# Antibody substitutions at a helical patch of HigA

A phenylalanine on a helix of HigA, an addiction module antidote protein from Capnocytophaga, offers an aromatic ring amid polar and acidic neighbours. An antibody Fv was varied against this site. All structures and binding effects are model predictions, and experiments might show otherwise.

Target sequence: MARKKLTPFIATTPGEVLKDELIERGLTVTELSSFMGIAPSYIDDIINAKNSIDASIALSLEKALEIPAIFWLNLQSQYDLDSRNIKQKQSIEERDLVLCE

Starting antibody: VH: QVQLVQSGAEVKKPGSSVKVSCKASGGSFSPNLVSWVRQAPGQGLEWMGGILLTLDKTNYAQKFQGRVTITADESTSTAYMELSSLRSEDTAVYYCARELNDDDSDSYSSNFGYFIWGQGTTVTVSS VL: QSALTQPASVSASPGQSITISCTGTSSDVGELNGVSWYQQHPGKAPKLLIFDVSNRPSGVSHRFSGSKSGNTASLTISGLQAEDEADYYCSSLGSNARMVFGTGTKVTVL

Predicted structure:
């Protein structure tokens, strides 16, 4: 009965942190878009984890929100690592199911 | 229908200051991004600065840094641009422009880059 | 200080099509940036023709179209008419709420 933990353990996304920060400030995606000079749909894709935060976006977020760019980049790196670990757990569970006749 | 109405033409002496107002008319003023742009006679459009009220952020073009102040009063739906230490080269038409790209909670507006403009304010600086 | 680069002038005969280019940096006219186009007749305020690269406001003729490839946006005027003789400016939103304008293009209808 090895440590078998079913996923749905979801990695915390940088987008979730960004959305929470916007809510706390009373700031809309559109207002952030206007400051950053990029389309609101791109910011929405970051919030929904469809796009990652790169250095350019992180620097723009730093200017807009006064949160250091390295904070956003570290969040993204941690999310990428957590996502890889979750996929590895799911792969192991699928192998175990196949082996159980 | 919302319009931006600017204050009237002004004639100024070198060394003085001018403050131009820009008010929403015919509807609610919903300032998101308000920019100030000028155009000297026979010249192109020149961005001076802008304000994004909810971030409490103002940015100025380097050329005008230290001479321009942009403010807004949400209670009167009015934005202001003040330019100090006027010179003859500051003779121009001054425009305010406001982006309509508002977000209504879950709106991801397709109006990105859609600015409405005031009618312009002529400022003449003569010795 | 930086401005988007446009040709100084373009001319063509009525009924022809012209294209005005607008080139900037990747931070001003990049994949994620919107571009707007304005028409300005002498003594008039600028009139918005195109926003967000290719969208026309209500009431703007279908003869005006916009596109973007790489760091260059383009305005195409098809079926050129005498009333199209004007100055044309592109603009984009850069970072930090900056509006960046093009250098302007005078269109002459021959």

Antibody residues are marked HC (heavy chain) or LC (light chain) and numbered sequentially along each chain; unmarked residues belong to HigA. Each variant was compared with the parent, the best design so far.

## HC Leu52Lys, HC Phe112Leu, LC Leu32Val and LC Asn96Tyr

HC Leu52 and LC Asn96 lay against Phe35, HC Phe112 covered Ile38 through Pro40, and LC Leu32 met Ala39 and Tyr42. The short version was likely much worse binding. No reliable pose emerged, so the loss could not be traced to one substitution.

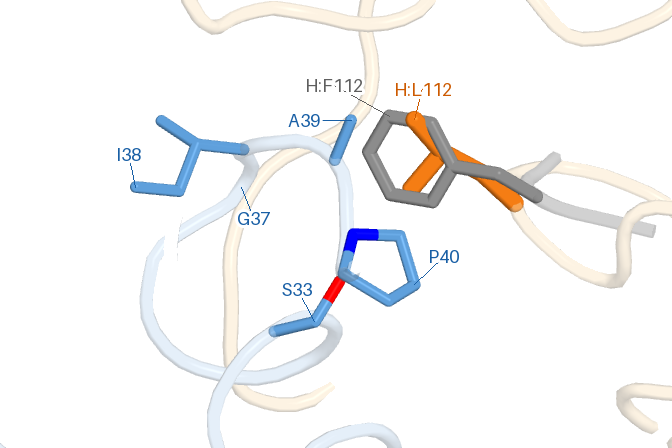
HC Phe112Leu near Ile38, Ala39 and Pro40, with the old side chain gray, the new orange and the target blue. Dashes in these pictures mark polar contacts in a single prediction; some don't hold up in repeat predictions, and the text doesn't count them.

## HC Asn101Tyr and HC Tyr108Ser

In CDR-H3, HC Asn101 grazed Thr30, while HC Tyr108 touched Val29 and hydrogen-bonded to Asp44. This variant gained predicted affinity and became the parent. HC Tyr101 only brushed Thr28 and HC Ser108 had no lasting contact, but HC Asn111 took over the Asp44 bond and HC Leu33 reached Thr30. The benefit may have come from this rearrangement.

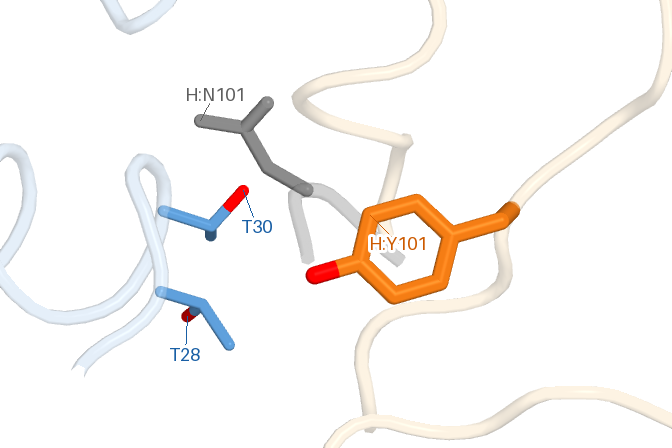
HC Asn101Tyr beside Thr28 and Thr30.

## LC Ser95Phe and LC Asn96Ser

In CDR-L3, LC Ser95 skimmed Ser34 through Gly37, and LC Asn96 made backbone hydrogen bonds with Ser34 and Phe35. Once both were replaced, the modelled interaction weakened sharply. The pose was uncertain; perhaps a ring crowded this close meeting of backbones.

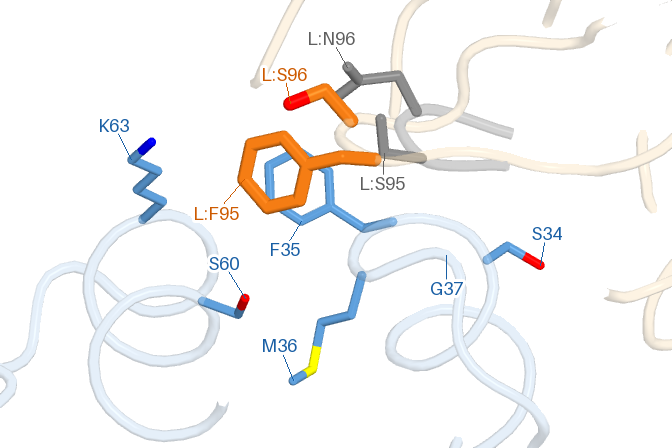
LC Ser95Phe and LC Asn96Ser near Ser34 through Gly37.

## HC Tyr114Phe and LC Gly94Met

HC Tyr114 had no lasting target contact, and LC Gly94 lightly touched Ser34 and Gly37. With these substitutions in place, predicted binding was far weaker than the parent's. No dependable pose remained. Glycine permits tight spacing and unusual backbone angles, which methionine might have disrupted.

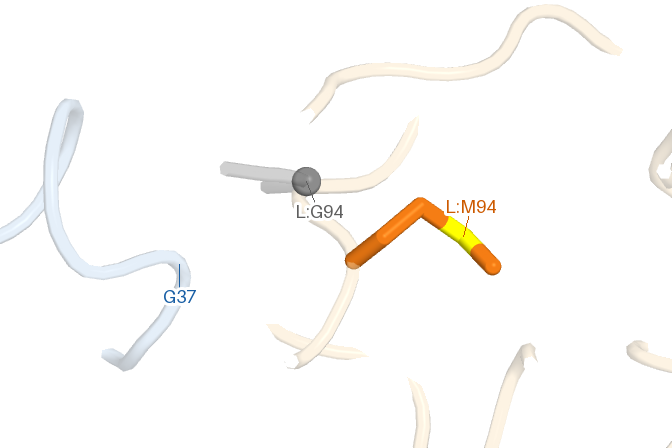
LC Gly94Met near Gly37.

## HC Ser30Gly, HC Glu99Leu, LC Leu32Met and LC Asn96Ala

HC Ser30 brushed Glu31, and HC Glu99 hydrogen-bonded to Thr30. LC Leu32 met Ala39 and Tyr42, while LC Asn96 held the Ser34 and Phe35 backbone. Here the combination greatly lowered predicted binding. Without a trustworthy pose, the cause stayed unresolved.

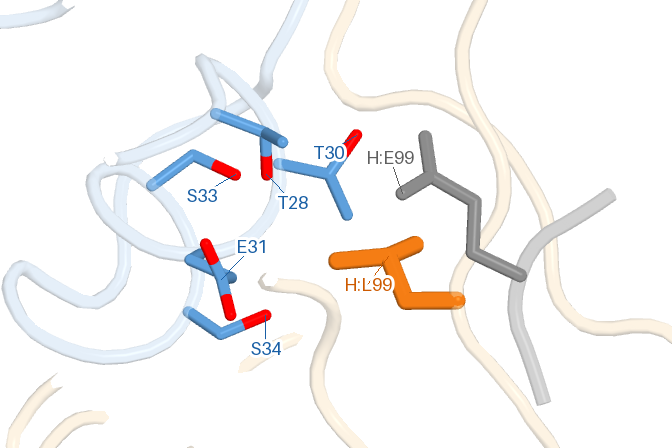
HC Glu99Leu near Thr30, Glu31 and Ser34.

## HC Leu55Asn, HC Lys57Leu, HC Phe112Lys and LC Asn33Leu

HC Leu55 touched Leu27 and, like HC Lys57, Phe35. HC Phe112 lay against Val29, Pro40, Ser41 and Asp44, and LC Asn33 hydrogen-bonded to the Gly37 backbone. In short, much worse binding was likely. The model found no convincing pose, plausibly because nonpolar packing and a hydrogen-bonding side chain were removed together.

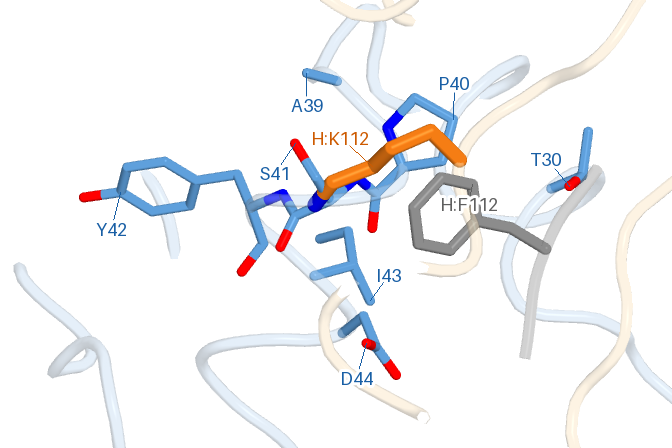
HC Phe112Lys near Pro40, Ser41 and Asp44.

## HC Ser30Phe and LC Ser95Ala

These serines made only glancing contacts, HC Ser30 with Glu31 and LC Ser95 with Ser34 through Gly37. The variant roughly kept its predicted affinity, and the parent stayed. HC Phe30 found no steady partner, while LC Ala95 preserved the light contacts, suggesting the hydroxyl there was dispensable.

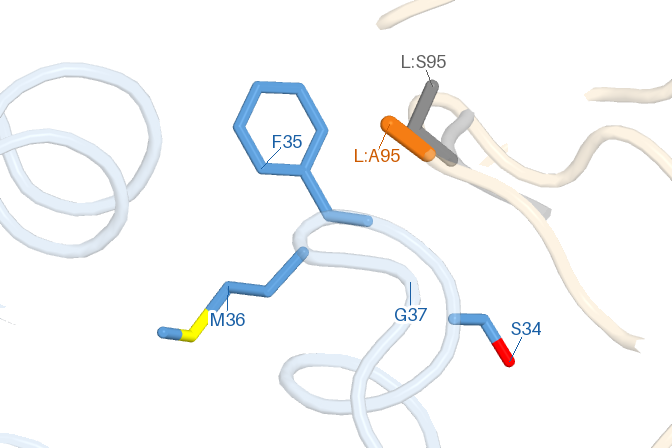
LC Ser95Ala beside Ser34 through Gly37.

## HC Leu52Arg, HC Lys57Leu, HC Glu99Ser and HC Asn111Thr

HC Leu52 rested on Glu31, Ser34 and Phe35, and HC Lys57 on Phe35. HC Glu99 and HC Asn111 hydrogen-bonded to Thr30 and Asp44, respectively. Once these substitutions were introduced, the computed interaction weakened severely, leaving no reliable pose. Arginine, like lysine earlier, may have suited the partly nonpolar surroundings of HC position 52 poorly.

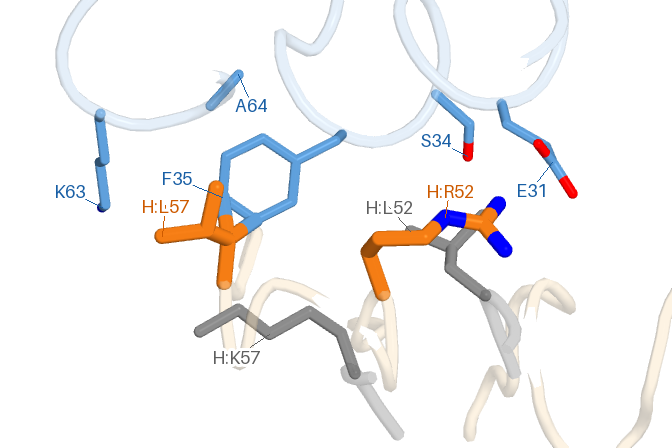
HC Leu52Arg and HC Lys57Leu near Glu31, Ser34 and Phe35.

## HC Ser30Gly and HC Thr54Leu

HC Ser30 grazed Glu31, while HC Thr54 in CDR-H2 touched Leu27 and hydrogen-bonded to Glu31. With this pair, predicted binding fell far below the parent's. The pose was unresolved. Leucine cannot offer a hydroxyl to a carboxylate, though the added glycine could also have loosened CDR-H1.

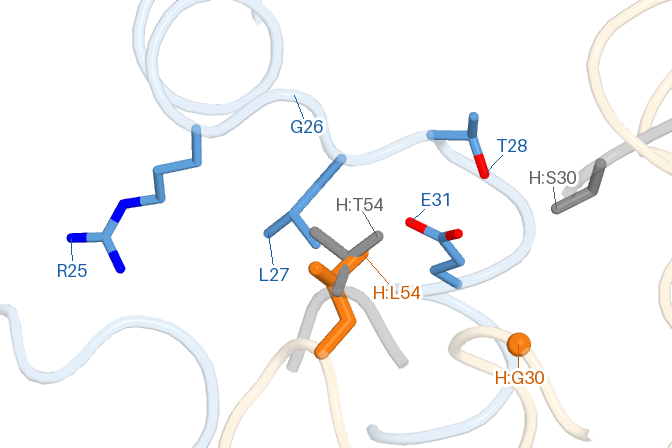
HC Thr54Leu and HC Ser30Gly near Leu27 and Glu31.

## HC Glu99Leu, HC Ser107Tyr, LC Asn96Gln and LC Ala97Met

HC Glu99 hydrogen-bonded to Thr30, and HC Ser107 had no regular partner. LC Asn96 made backbone bonds with Ser34 and Phe35, and LC Ala97 with Ser34. Here the substitutions raised predicted binding, and all passed into the new parent.

HC Leu99 packed against Thr30, and HC Tyr107 reached Leu22, Ile23, Leu27 and Thr28. LC Gln96 and LC Met97 both lay against Phe35 while keeping backbone bonds to Phe35 and Ser34, respectively. Broader nonpolar coverage probably outweighed lost contacts, including the bond from HC Asn111 to Asp44. HC Glu99Leu had also appeared in a losing variant, a reminder that a group's result says little about each member.

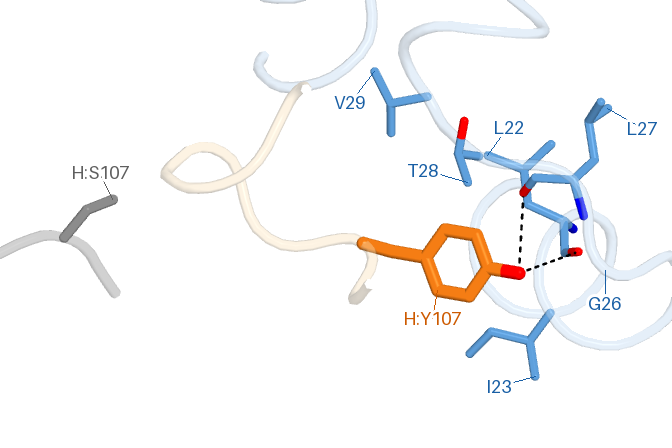
HC Ser107Tyr near Leu22, Ile23, Leu27 and Thr28.

## HC Leu52Trp and HC Thr54Ile

HC Leu52 now touched Leu27 and Glu31, and HC Thr54 touched Arg25 and Leu27. The short version for this pair was likely far worse binding. No credible pose formed; the extra bulk may have overfilled the space beside Leu27.

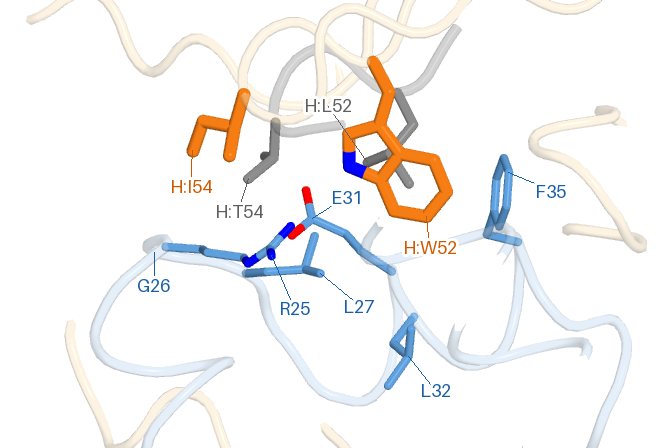
HC Leu52Trp and HC Thr54Ile near Arg25, Leu27 and Glu31.

## HC Phe29Tyr and HC Phe112Tyr

HC Phe29 made no steady target contact. HC Phe112 covered Val29, Pro40, Ser41 and Asp44, with its backbone bonded to Thr30. The variant gained modelled affinity and replaced the parent. HC Tyr112 kept the Thr30 bond and Pro40 packing while adding a hydrogen bond to Asp44, and HC Thr54 regained its Glu31 bond. A hydroxyl reaching a carboxylate was a plausible explanation, although HC Tyr29, still without a contact, could have helped indirectly.

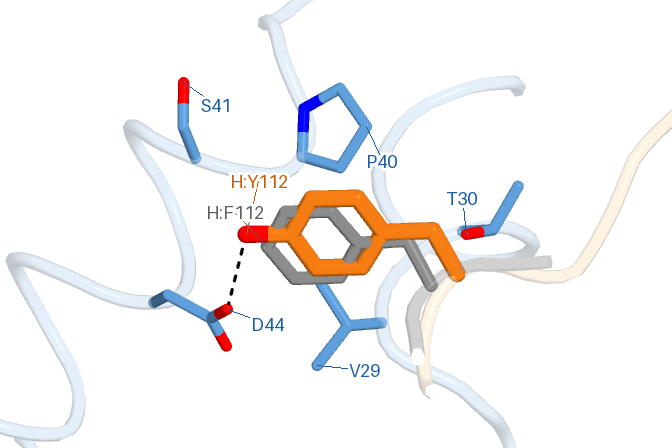
HC Phe112Tyr near Thr30, Pro40 and Asp44.

## HC Pro31Gly and LC Gly94Ile

HC Pro31 had no persistent contact, and LC Gly94 brushed Ser34 and Gly37. Once both changed, the predicted interaction weakened greatly. HC Gly31 grazed Glu31 and LC Ile94 kept the faint contacts, but HC Leu99 and HC Tyr112 lost their hold on Thr30. The damage may therefore have spread through the loops.

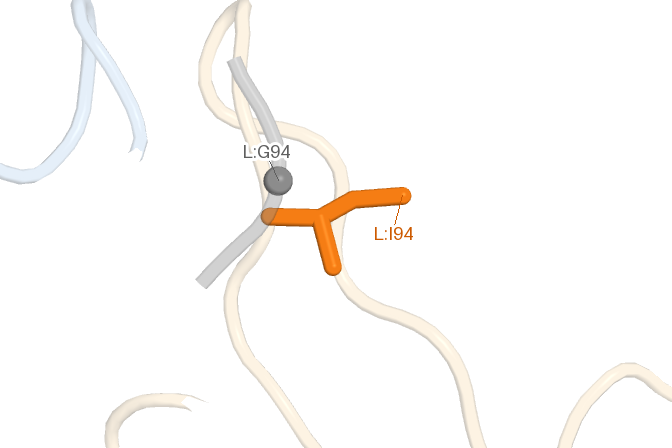
Close-up of LC Gly94Ile, with no target residue near enough to draw.

## HC Leu33Ala, HC Lys57Met, HC Tyr101Phe and LC Gly94Asn

HC Leu33 rested on Glu31 and Ser34, HC Lys57 touched Phe35, HC Tyr101 hydrogen-bonded to Thr28, and LC Gly94 skimmed Ser34 and Gly37. With these substitutions, expected binding was weaker than the parent's. HC Met57 and LC Asn94 kept their predecessors' contacts, but HC Ala33 lost its packing and HC Phe101 touched Thr28 without bonding. The bond from HC Tyr112 to Thr30 also vanished, so several losses probably added up.

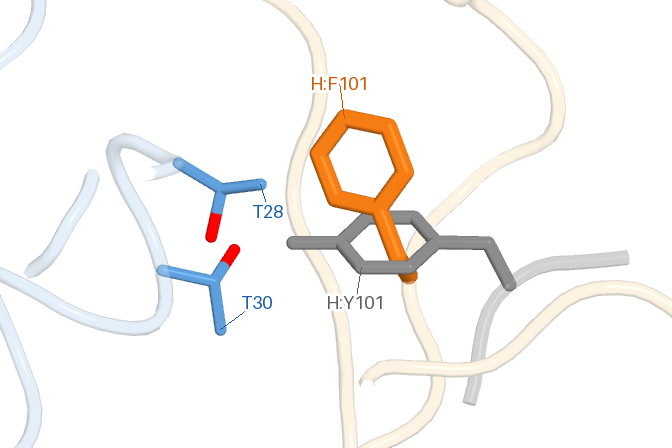
HC Tyr101Phe beside Thr28 and Thr30.

## HC Pro31Gly and LC Asn55Lys

Neither original residue touched HigA consistently. Here the pair kept predicted binding about steady, and the parent was retained. HC Gly31 grazed Glu31, and LC Lys55 found no partner. The pose shifted, with HC Asn32 gaining bonds to Gly26 and Glu31 as HC Thr54 lost contacts. This tolerance pointed to LC Gly94Ile as the likelier problem in the earlier pairing.

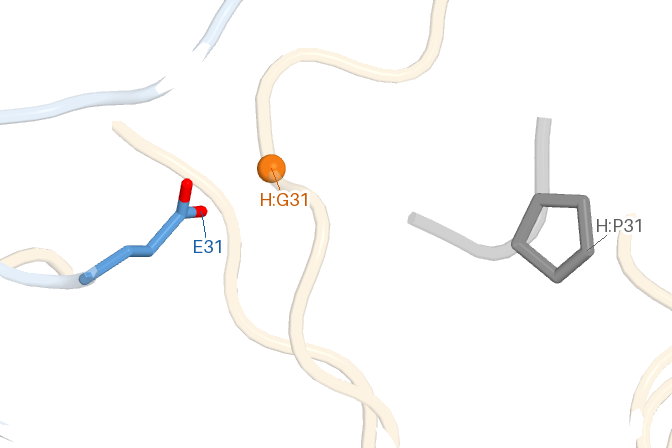
HC Pro31Gly near Glu31.

## HC Ser30Pro and LC Gly94Ile

HC Ser30 had no stable contact in this parent, while LC Gly94 lightly met Ser34 and Gly37. In brief, binding was likely far worse. HC Pro30 found no partner, LC Ile94 brushed only Ser34, and HC Tyr112 lost its bonds to Thr30 and Asp44. Disruption at Thr30 had now accompanied LC Gly94Ile twice, suggesting an indirect effect on CDR-H3.

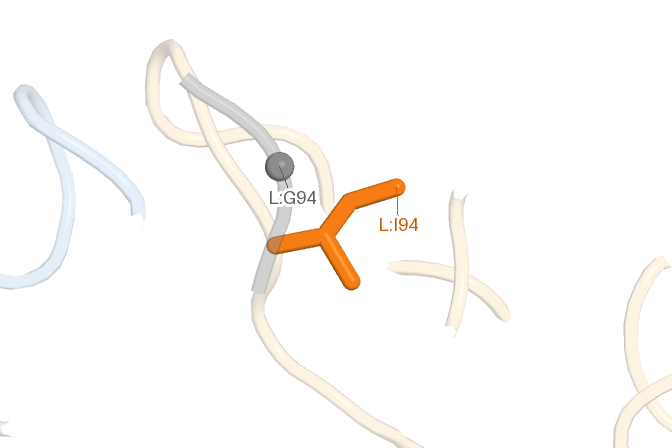
Close-up of LC Gly94Ile, with no target residue within drawing range.

## HC Lys57Leu and HC Leu99Phe

HC Lys57 lay against Phe35, and HC Leu99 against Thr30. This variant lost a great deal of predicted affinity and had no dependable pose. The ring may have been too large beside Thr30, although every variant containing HC Lys57Leu had fared badly.

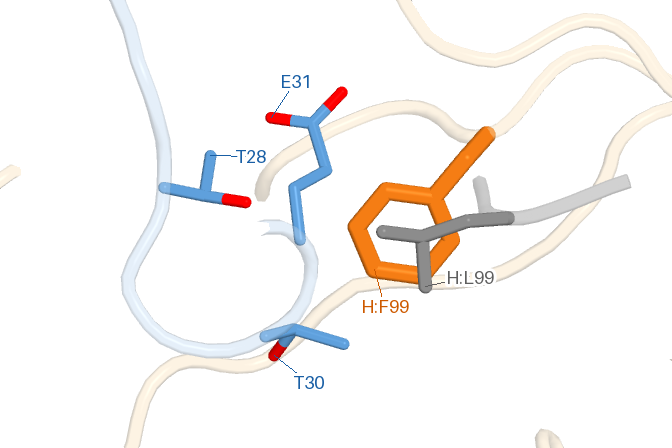
HC Leu99Phe near Thr28, Thr30 and Glu31.

## The resulting design

The best design was the parent established by HC Phe29Tyr and HC Phe112Tyr. It also carried HC Glu99Leu, HC Asn101Tyr, HC Ser107Tyr, HC Tyr108Ser, LC Asn96Gln and LC Ala97Met. Its predicted binding was far better than the start's, with a confidently modelled interface, although the HC Tyr107 contacts did not persist.

Final antibody: VH: QVQLVQSGAEVKKPGSSVKVSCKASGGSYSPNLVSWVRQAPGQGLEWMGGILLTLDKTNYAQKFQGRVTITADESTSTAYMELSSLRSEDTAVYYCARLLYDDDSDYSSSNYGYFIWGQGTTVTVSS VL: QSALTQPASVSASPGQSITISCTGTSSDVGELNGVSWYQQHPGKAPKLLIFDVSNRPSGVSHRFSGSKSGNTASLTISGLQAEDEADYYCSSLGSQMRMVFGTGTKVTVL

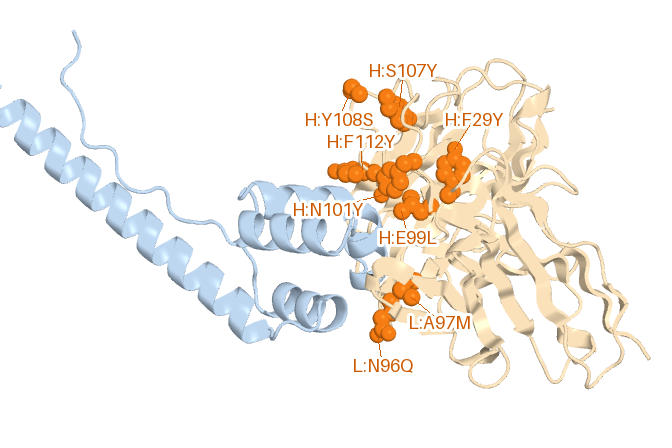
The final complex, with HigA pale blue, the antibody pale orange and side chains differing from the start as orange spheres.

## What HigA wants from a binder

The predictions favored surrounding Phe35 with aliphatic surface from HC Leu55, HC Lys57, LC Gln96 and LC Met97, with the latter pair also bonding to the target backbone. Leucines at HC positions 33, 52 and 99 suited the helix bearing Thr30, Glu31 and Ser34.

They also favored hydroxyl-bearing residues that both packed and bonded: HC Thr54 at Leu27 and Glu31, HC Tyr101 at Thr28, and HC Tyr112 at Pro40 and Asp44. LC Asp52 added hydrogen bonds to Ser41, and LC Leu93 covered Gly37.

The predictions argued against replacing LC Gly94 and, more tentatively, against a ring at LC position 95, charged or bulky residues at HC position 52, purely nonpolar ones at HC position 54, and leucine at HC position 57. No substitution was tested alone, so these preferences remain inferences from combinations.